Reading a minibinder's interface with a cupin

A phenylalanine in a loop of the target, a cupin from Bacteroidota, meets two helices of the starting 89-residue minibinder. All structures and binding effects here come from computation, not from laboratory measurement.

Target: MFAKHSSEGYTEIIEGIRIKTLCYNDSVLMSEFLLEKGAILPEHSHPNIQTGYLIRGSIRLYINDIARELVPGDSWCIQKDLKHRAEILEDSVAIEVFSPMREDYLKYVYDFDIVNDSKEE

Starting binder: NVNLTPGERERTKRRIRELLARIKVLGQRMERAARDGSPEAKRAYAEYRAAALAAFAELRAILDRVGHDPDFRRYVEAFDLLGRRYGLN

Computed backbone of the complex, before any changes:
Amino acid sequence: MFAKHSSEGYTEIIEGIRIKTLCYNDSVLMSEFLLEKGAILPEHSHPNIQTGYLIRGSIRLYINDIARELVPGDSWCIQKDLKHRAEILEDSVAIEVFSPMREDYLKYVYDFDIVNDSKEE
Amino acid sequence: NVNLTPGERERTKRRIRELLARIKVLGQRMERAARDGSPEAKRAYAEYRAAALAAFAELRAILDRVGHDPDFRRYVEAFDLLGRRYGLN
């Protein structure tokens, strides 16, 4: 599956936080987050393991209450069910990958090309 | 053409895309479970198929209302393809 870059298709899920689901299959899901300076990602957890990569900006990420300030090029891994939250220090872009695939993020799919998937294998 | 506001049209397309994506994922899970063939995988296959049929039925109901509109044609084509590929029609 391929997803072409586009400025369209982002959904605001919380004030200053927008998401787009980029690509996925039955095992993993990748989303992109656009994060405005001053936004707060409230504390939450999920059964999916999450990895992330900061493309641009600066965030303070709390995993099980342990804080780290992240800059572009930094990455993280959050084990299943660990609580986490974030403070957005500068306008930021992050990529996050979930395993197992995060079903509640399928509503943020924008790009759809089912015909190209017929070539898989 | 259906008589939808721009907002209604966008919300309808978003739900269609979500259902298509869900059916695709469930279909892939069905294929993996069928290859496994264990007793656990056979139970999982039945659960995935039931969920796929439910999503397919919801999507059919939407497309019965809007699928004649050219703006939705590619979604009708995708619906038909998934139905044939996973035996849901």
């Amino acid at each position: 599956m391929f997803a072409k870059h586009s400025s369209e298709g982002y959904t605001e899920i919380i004030e200053g936080i927008r998401i787009k689901t980029l690509c996925y299959n039955d095992s993993v899901l990748m989303s992109e987050f656009l994060l405005e300076k001053g936004a707060i990602l409230p504390e939450h957890s999920h059964p999916n393991i999450q990895t992330g990569y900061l493309i641009r900006g600066s965030i303070r990420l709390y995993i099980n209450d342990i804080a780290r300030e992240l800059v572009p090029g930094d990455s993280w891994c959050i084990q299943k069910d660990l609580k986490h939250r974030a403070e957005i220090l500068e306008d930021s872009v992050a990529i996050e990958v979930f395993s197992p695939m995060r079903e509640d993020y399928l509503k943020y799919v924008y790009d759809f090309d089912i015909v190209n998937d017929s070539k898989e294998e | 053409n259906v008589n939808l506001t721009p907002g209604e049209r966008e919300r309808t397309k978003r739900r269609i895309r979500e259902l298509l994506a869900r059916i695709k994922v469930l279909g892939q899970r069905m294929e993996r479970a069928a290859r496994d063939g264990s007793p656990e995988a056979k139970r999982a296959y039945a659960e995935y198929r039931a969920a796929a049929l439910a999503a397919f039925a919801e999507l059919r109901a939407i497309l019965d209302r809007v699928g004649h509109d050219p703006d939705f044609r590619r979604y009708v084509e995708a619906f038909d393809l998934l139905g044939r590929r996973y035996g849901l029609n």

That residue is target Phe112. The binder's first helix runs past it and on toward target Tyr24 and Asp26, while the third lies against target Phe112 and Ile114. Each variant edits the incumbent, the best binder so far.

Q: Can the R14Y/E18I variant out-bind the starting design?

A: No, it is predicted to fall short. On the first helix, Tyr14 only grazes the target, as arginine did, and Ile18 keeps target Lys107 but loses Leu106. Binder Arg17 also loses its hydrogen bond to the backbone of target Val109, which may contribute.

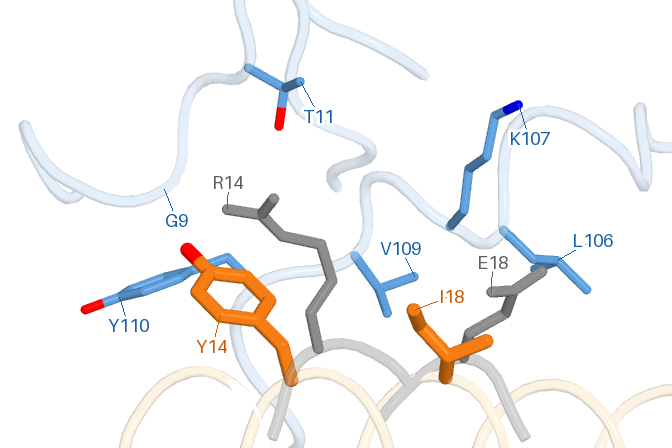
E18I and R14Y near target Leu106, Lys107 and Val109, with old side chains gray, new ones orange and target residues blue. These views use one predicted model apiece and draw its polar contacts as dashes; some don't hold up in repeat predictions, and the text doesn't count them.

Q: Does R32H/R74N make the association less stable?

A: Yes, much less stable in the model. Binder Arg32 forms a salt bridge with target Asp26 and a hydrogen bond to Ser27; the shorter, mostly neutral histidine manages just a hydrogen bond to Asp26. Third-helix position 74 has no steady contact either way, so the lost charge pair is the likelier cause.

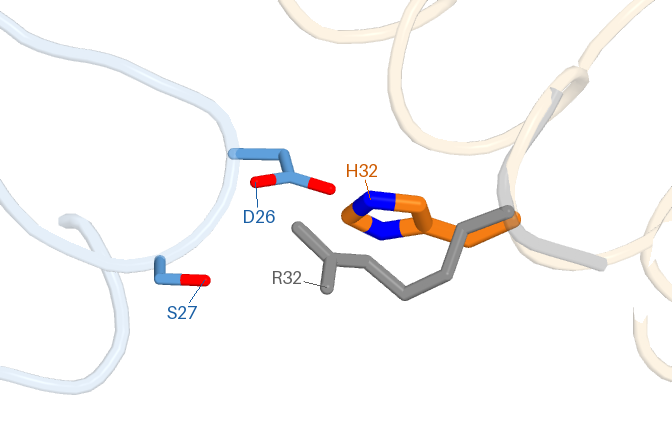
R32H beside target Asp26 and Ser27.

Q: Would R22Y/R32Y/A78V/L82V be expected to raise or lower binding?

A: Lower it sharply, most likely. No reliable binding geometry emerges, so new contacts cannot be read. The edits remove the binder's Arg32 salt bridge and put branched valines, poor helix formers, where the third helix meets target Phe112 and Ile114.

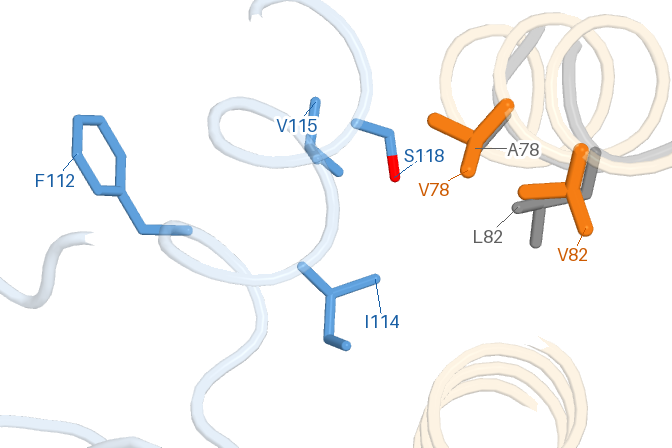
A78V and L82V with target Phe112 and Ile114.

Q: How does L20M/L81E affect the thermodynamic favourability of binding?

A: It goes up in the prediction, and this variant becomes the incumbent. Binder Met20 gives up leucine's contact with target Phe112, while Glu81 lies against target Val115 instead of Ile114. These contacts do not explain the gain.

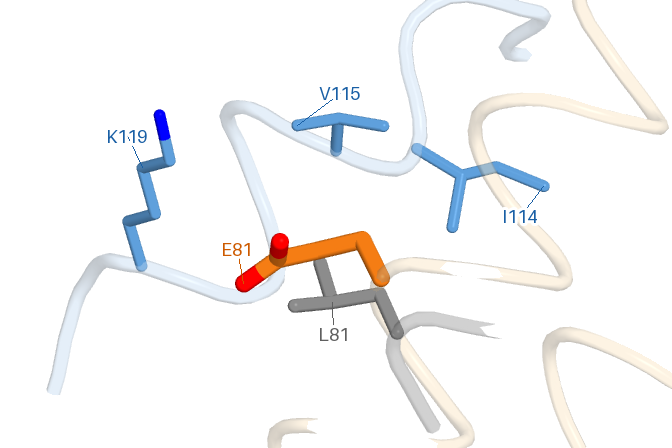
L81E near target Ile114 and Val115.

Q: Suppose someone swaps in E77K/E81D. Is that an upgrade for binding?

A: No, a predicted wash, so the incumbent stays. Binder position 77 makes no steady contact with either charge, and the shorter Asp81 no longer reaches target Val115. That contact seems to matter little.

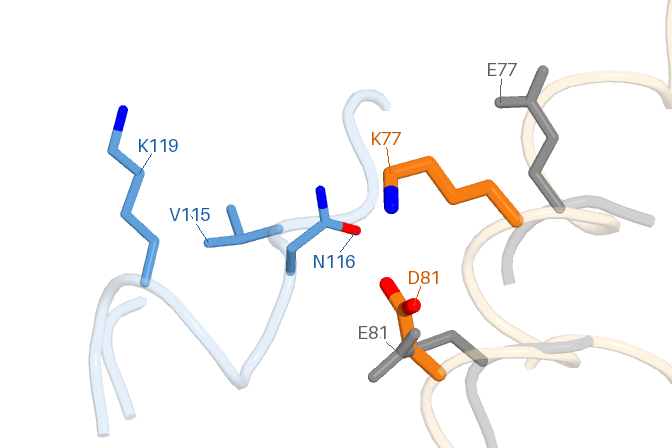
E81D and E77K near target Val115 and Asn116.

Q: Can M20L/K24F out-bind the incumbent?

A: No, the computed result is a tie, and neither edit is kept. Binder Leu20 regains target Phe112. Phe24 packs against target Met1, Tyr24, Asn25 and Ile114, but sacrifices lysine's salt bridge to Asp117 and hydrogen bond to Tyr24. Added packing may simply offset lost polar bonds.

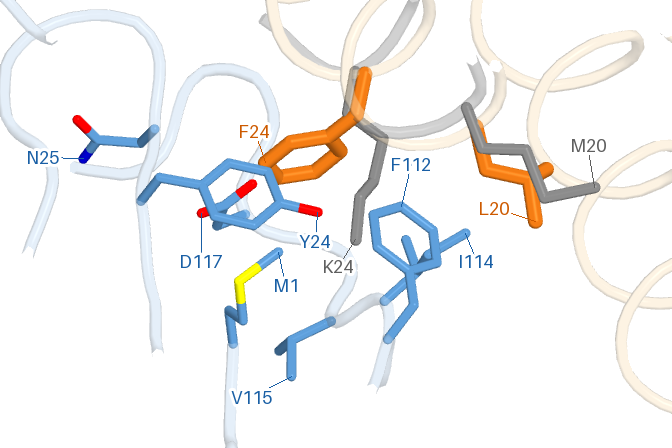
K24F and M20L among target Met1, Tyr24, Phe112 and Ile114.

Q: Does E10D/R17A/M20L/K24F make the association less stable?

A: No, it is modelled as more stable, and all four edits carry forward. Binder Asp10 gains a hydrogen bond to target Tyr110. Ala17 gives up arginine's backbone bond but nestles against target Val109, Tyr110 and Asp111, while binder Arg14 now bonds to the backbone of target Gly9 and Tyr10. Binder Phe24 also reaches target Phe112.

Since M20L/K24F alone ties, E10D and R17A together appear to tip the balance, perhaps by letting the helix sit closer.

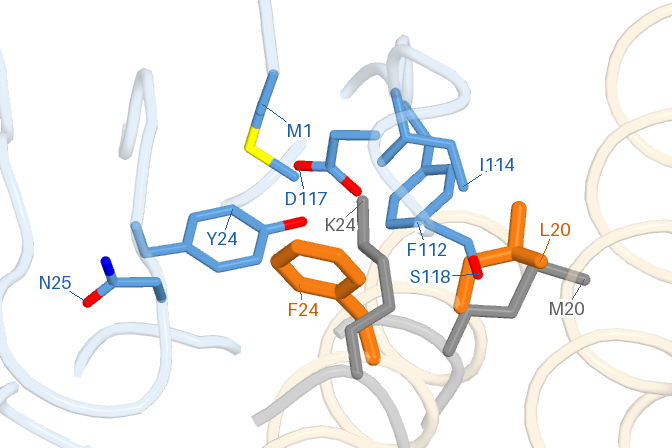
K24F and M20L with target Tyr24, Asn25, Phe112 and Ile114.

Q: Would H68Q/Y75F be expected to raise or lower binding?

A: Raise it, most likely, making this the incumbent. Binder position 68, in a loop, stays clear of the target. Phe75, lacking tyrosine's hydroxyl, brushes target Asp111 and Phe112 rather than Tyr110 and Asp111. Binder Lys13 newly packs against target Tyr110, so the benefit may be indirect.

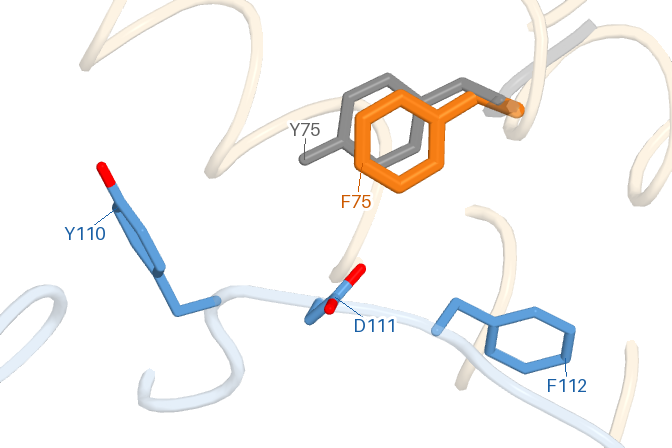
Y75F near target Tyr110, Asp111 and Phe112.

Q: How does K13L/L20W affect the favourability of binding?

A: It goes down steeply in the prediction. Binder Leu13 scarcely reaches target Tyr110. Trp20 touches target Phe112 and Ile114, but binder Phe24 loses both, suggesting that the bulky ring crowds out its neighbour.

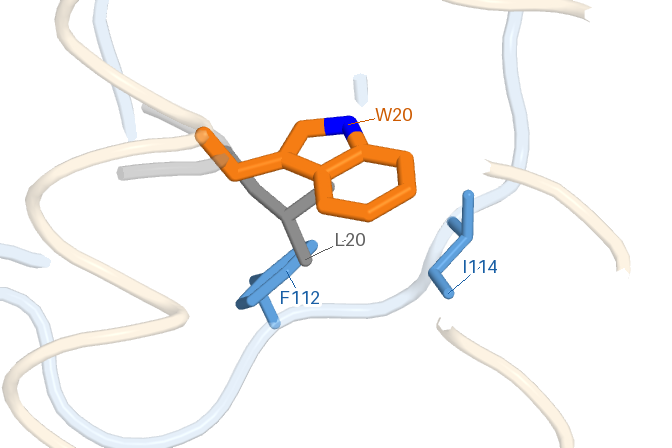
L20W against target Phe112 and Ile114.

Q: Would D10N/F24D/R32E/R84E be an upgrade for binding?

A: No, a large predicted downgrade. Binder Asn10 keeps the bond to target Tyr110, and position 84 remains out of contact. Asp24, however, forfeits nearly all the phenylalanine's packing, and Glu32 sets a negative charge beside target Asp26. Both plausibly hurt.

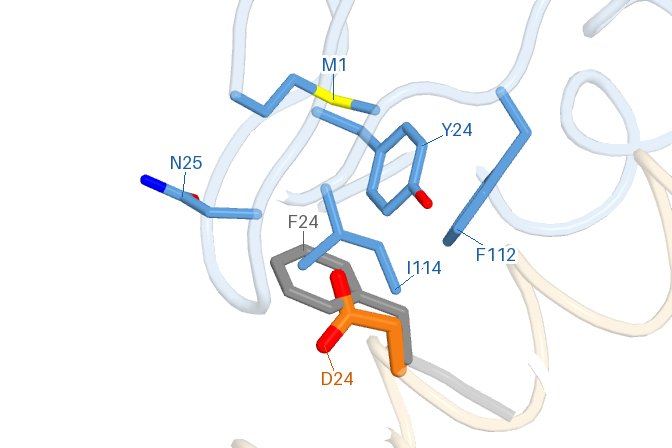
F24D among target Met1, Tyr24, Asn25, Phe112 and Ile114.

Q: Can A21G/L82M out-bind the incumbent?

A: No, they tie in the model, and the incumbent stays. Without its methyl group, binder position 21 loses firm contact with target Tyr24 and Val109. Met82 keeps target Phe112 and adds Ile114, which may compensate.

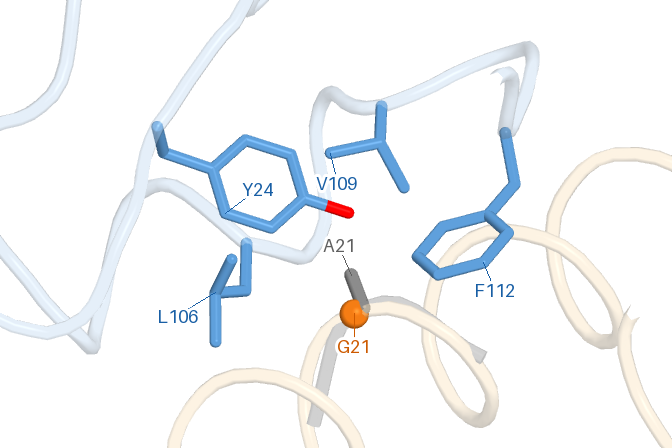
A21G near target Tyr24, Leu106 and Val109.

Q: Does L20E/R84N make the association less stable?

A: Yes, it is computed to be far less stable. Binder Glu20 loses target Phe112 and the binder shifts, shedding contacts with target Gly9, Tyr110 and Asp111. Position 84 has no steady contact before or after. Methionine also lacked the Phe112 contact in an improved variant, so a charge in this oily spot is the likelier problem.

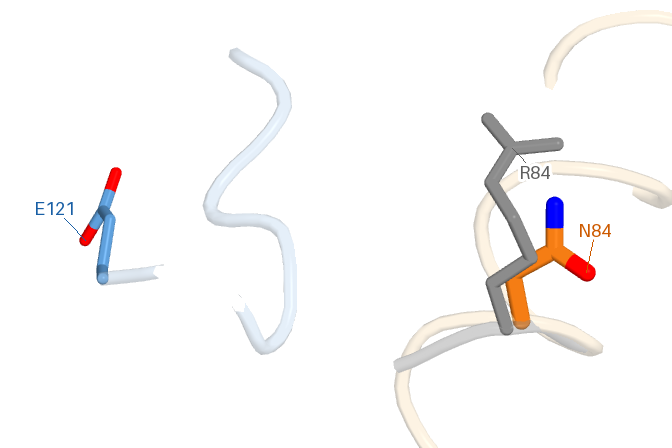
R84N with target Glu121.

Q: Would A17R/E81R be expected to raise or lower binding?

A: Lower it, most likely. Binder Arg17 bonds to the backbone of target Tyr110, but binder Asp10 and Lys13 lose that tyrosine and Arg14 loses its bond to target Gly9. The long side chain may prop the helix away. Arg81 loses only glancing contacts.

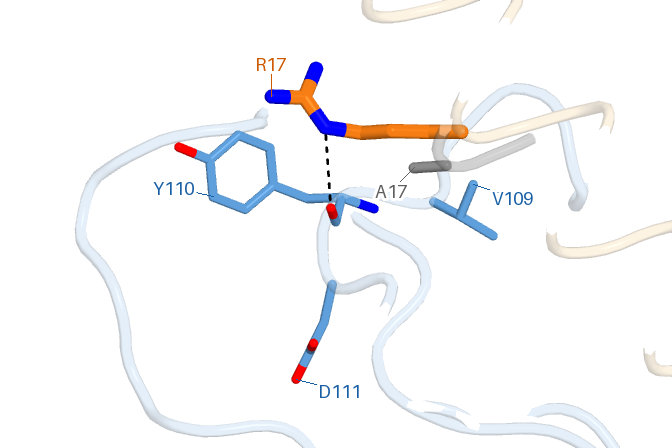
A17R against target Val109, Tyr110 and Asp111.

Q: How does K13M/E18Q/R32F/R74H affect the favourability of binding?

A: It is predicted to drop greatly, with no trustworthy bound arrangement. The edits remove two salt bridges: binder Arg32 to target Asp26, and binder Arg74, by now engaged, to target Asp111. Side chains packing against target Tyr110 and Lys107 change too, so blame cannot be divided.

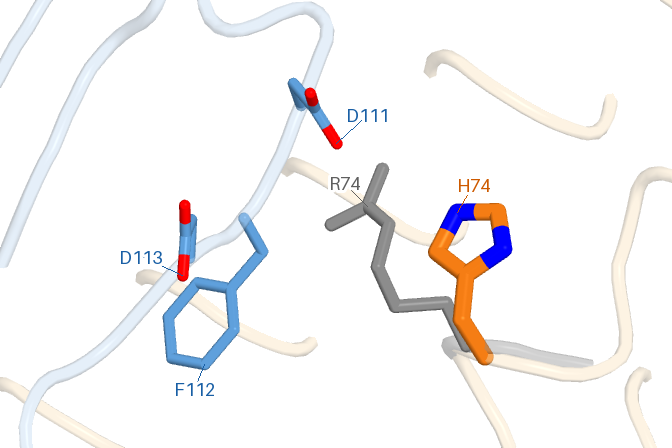
R74H, laid onto the incumbent's pose, near target Asp111 and Phe112.

Q: Would R14D/A17I/L20Q/R74Q be an upgrade for binding?

A: No, a severe downgrade in the model. Binder Asp14 loses arginine's hydrogen bonds to target Gly9, Tyr10 and Thr11, and Gln74 loses the bridge to target Asp111. The bulkier Ile17 keeps target Val109 and Tyr110, and Gln20 still touches Phe112. The missing arginines probably account for part of the drop.

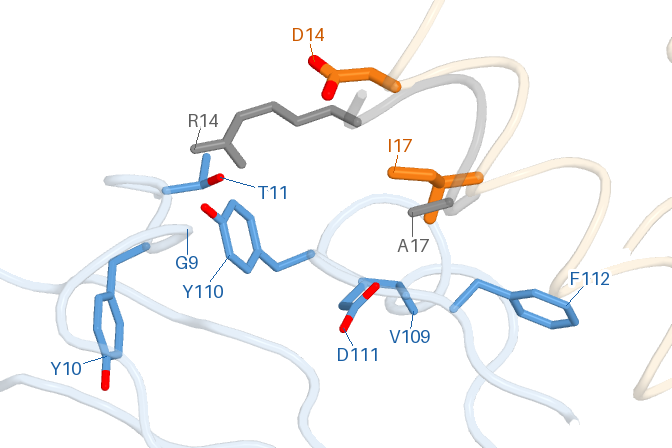
A17I and R14D near target Gly9, Tyr10, Thr11 and Tyr110.

Q: Can A17R/Q28S/A51E/F75L out-bind the incumbent?

A: No, it is expected to fall far short. With Arg17, binder Asp10, Lys13 and Arg14 again lose contacts, consistent with crowding. The short Ser28 loses glutamine's bond to the backbone of target Asp26. Neither Leu75 nor Glu51, on the second helix, holds the target.

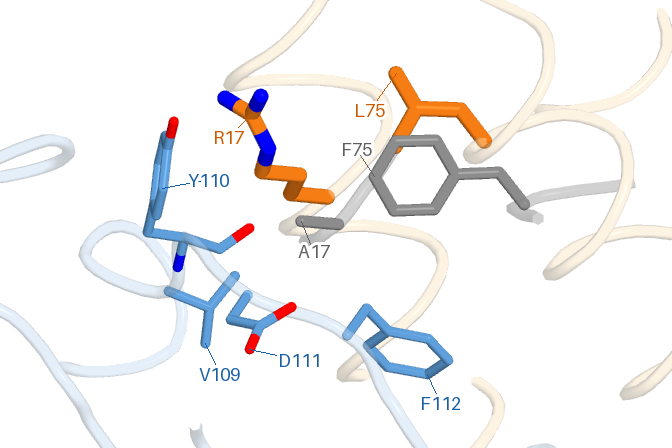
A17R and F75L near target Val109, Tyr110, Asp111 and Phe112.

Q: Does E18Y/A21T/R32Y/R85K make the association less stable?

A: Yes, predicted stability falls a long way. Binder Tyr18 adds target Leu106, and Thr21 adds a hydrogen bond to target Tyr24. But Tyr32 merely rests against target Asp26, and Lys85 loses arginine's bonds to target Asp117 and the Val115 backbone. The lost salt bridges seem to outweigh the additions.

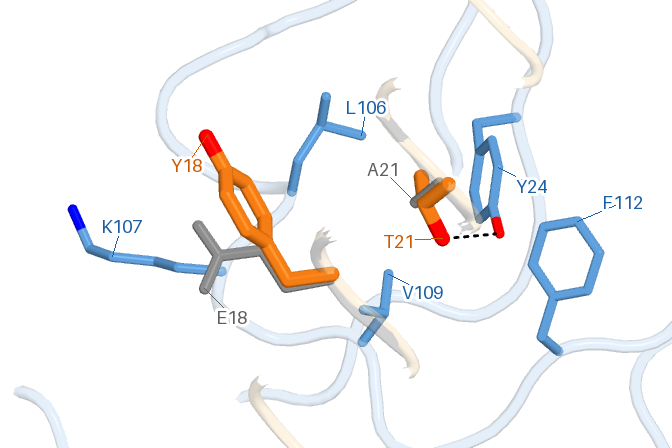
A21T and E18Y near target Tyr24, Leu106 and Lys107.

The best design is the H68Q/Y75F variant, which carries E10D/R17A/K24F/H68Q/Y75F/L81E relative to the start. It is predicted to bind far better, through a confidently modelled interface.

Final binder: NVNLTPGERDRTKRRIAELLARIFVLGQRMERAARDGSPEAKRAYAEYRAAALAAFAELRAILDRVGQDPDFRRFVEAFDELGRRYGLN

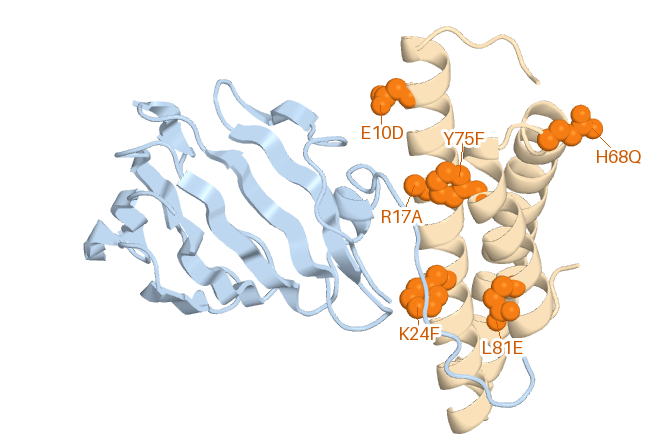
The final complex, target pale blue and binder pale orange, with side chains that differ from the start as orange spheres.

The predictions favour a binder that pairs arginines with the target's aspartates: Arg32 with Asp26, Arg74 with Asp111 and Arg85 with Asp117. Every variant replacing Arg32 fares far worse, though none changes it alone. Around target Phe112, they favour fitted hydrophobic side chains: binder Leu20, Phe24, Ala78 and leucine or methionine at 82.

A small residue at binder position 17 appears to let Asp10 and Lys13 reach target Tyr110, and Arg14 the backbone of target Gly9 and Tyr10. Binder Gln28 supplies another backbone bond, at target Asp26. The predictions argue against bulk at binder position 17, tryptophan at 20, and negative charge at 14, 20, 24 or 32.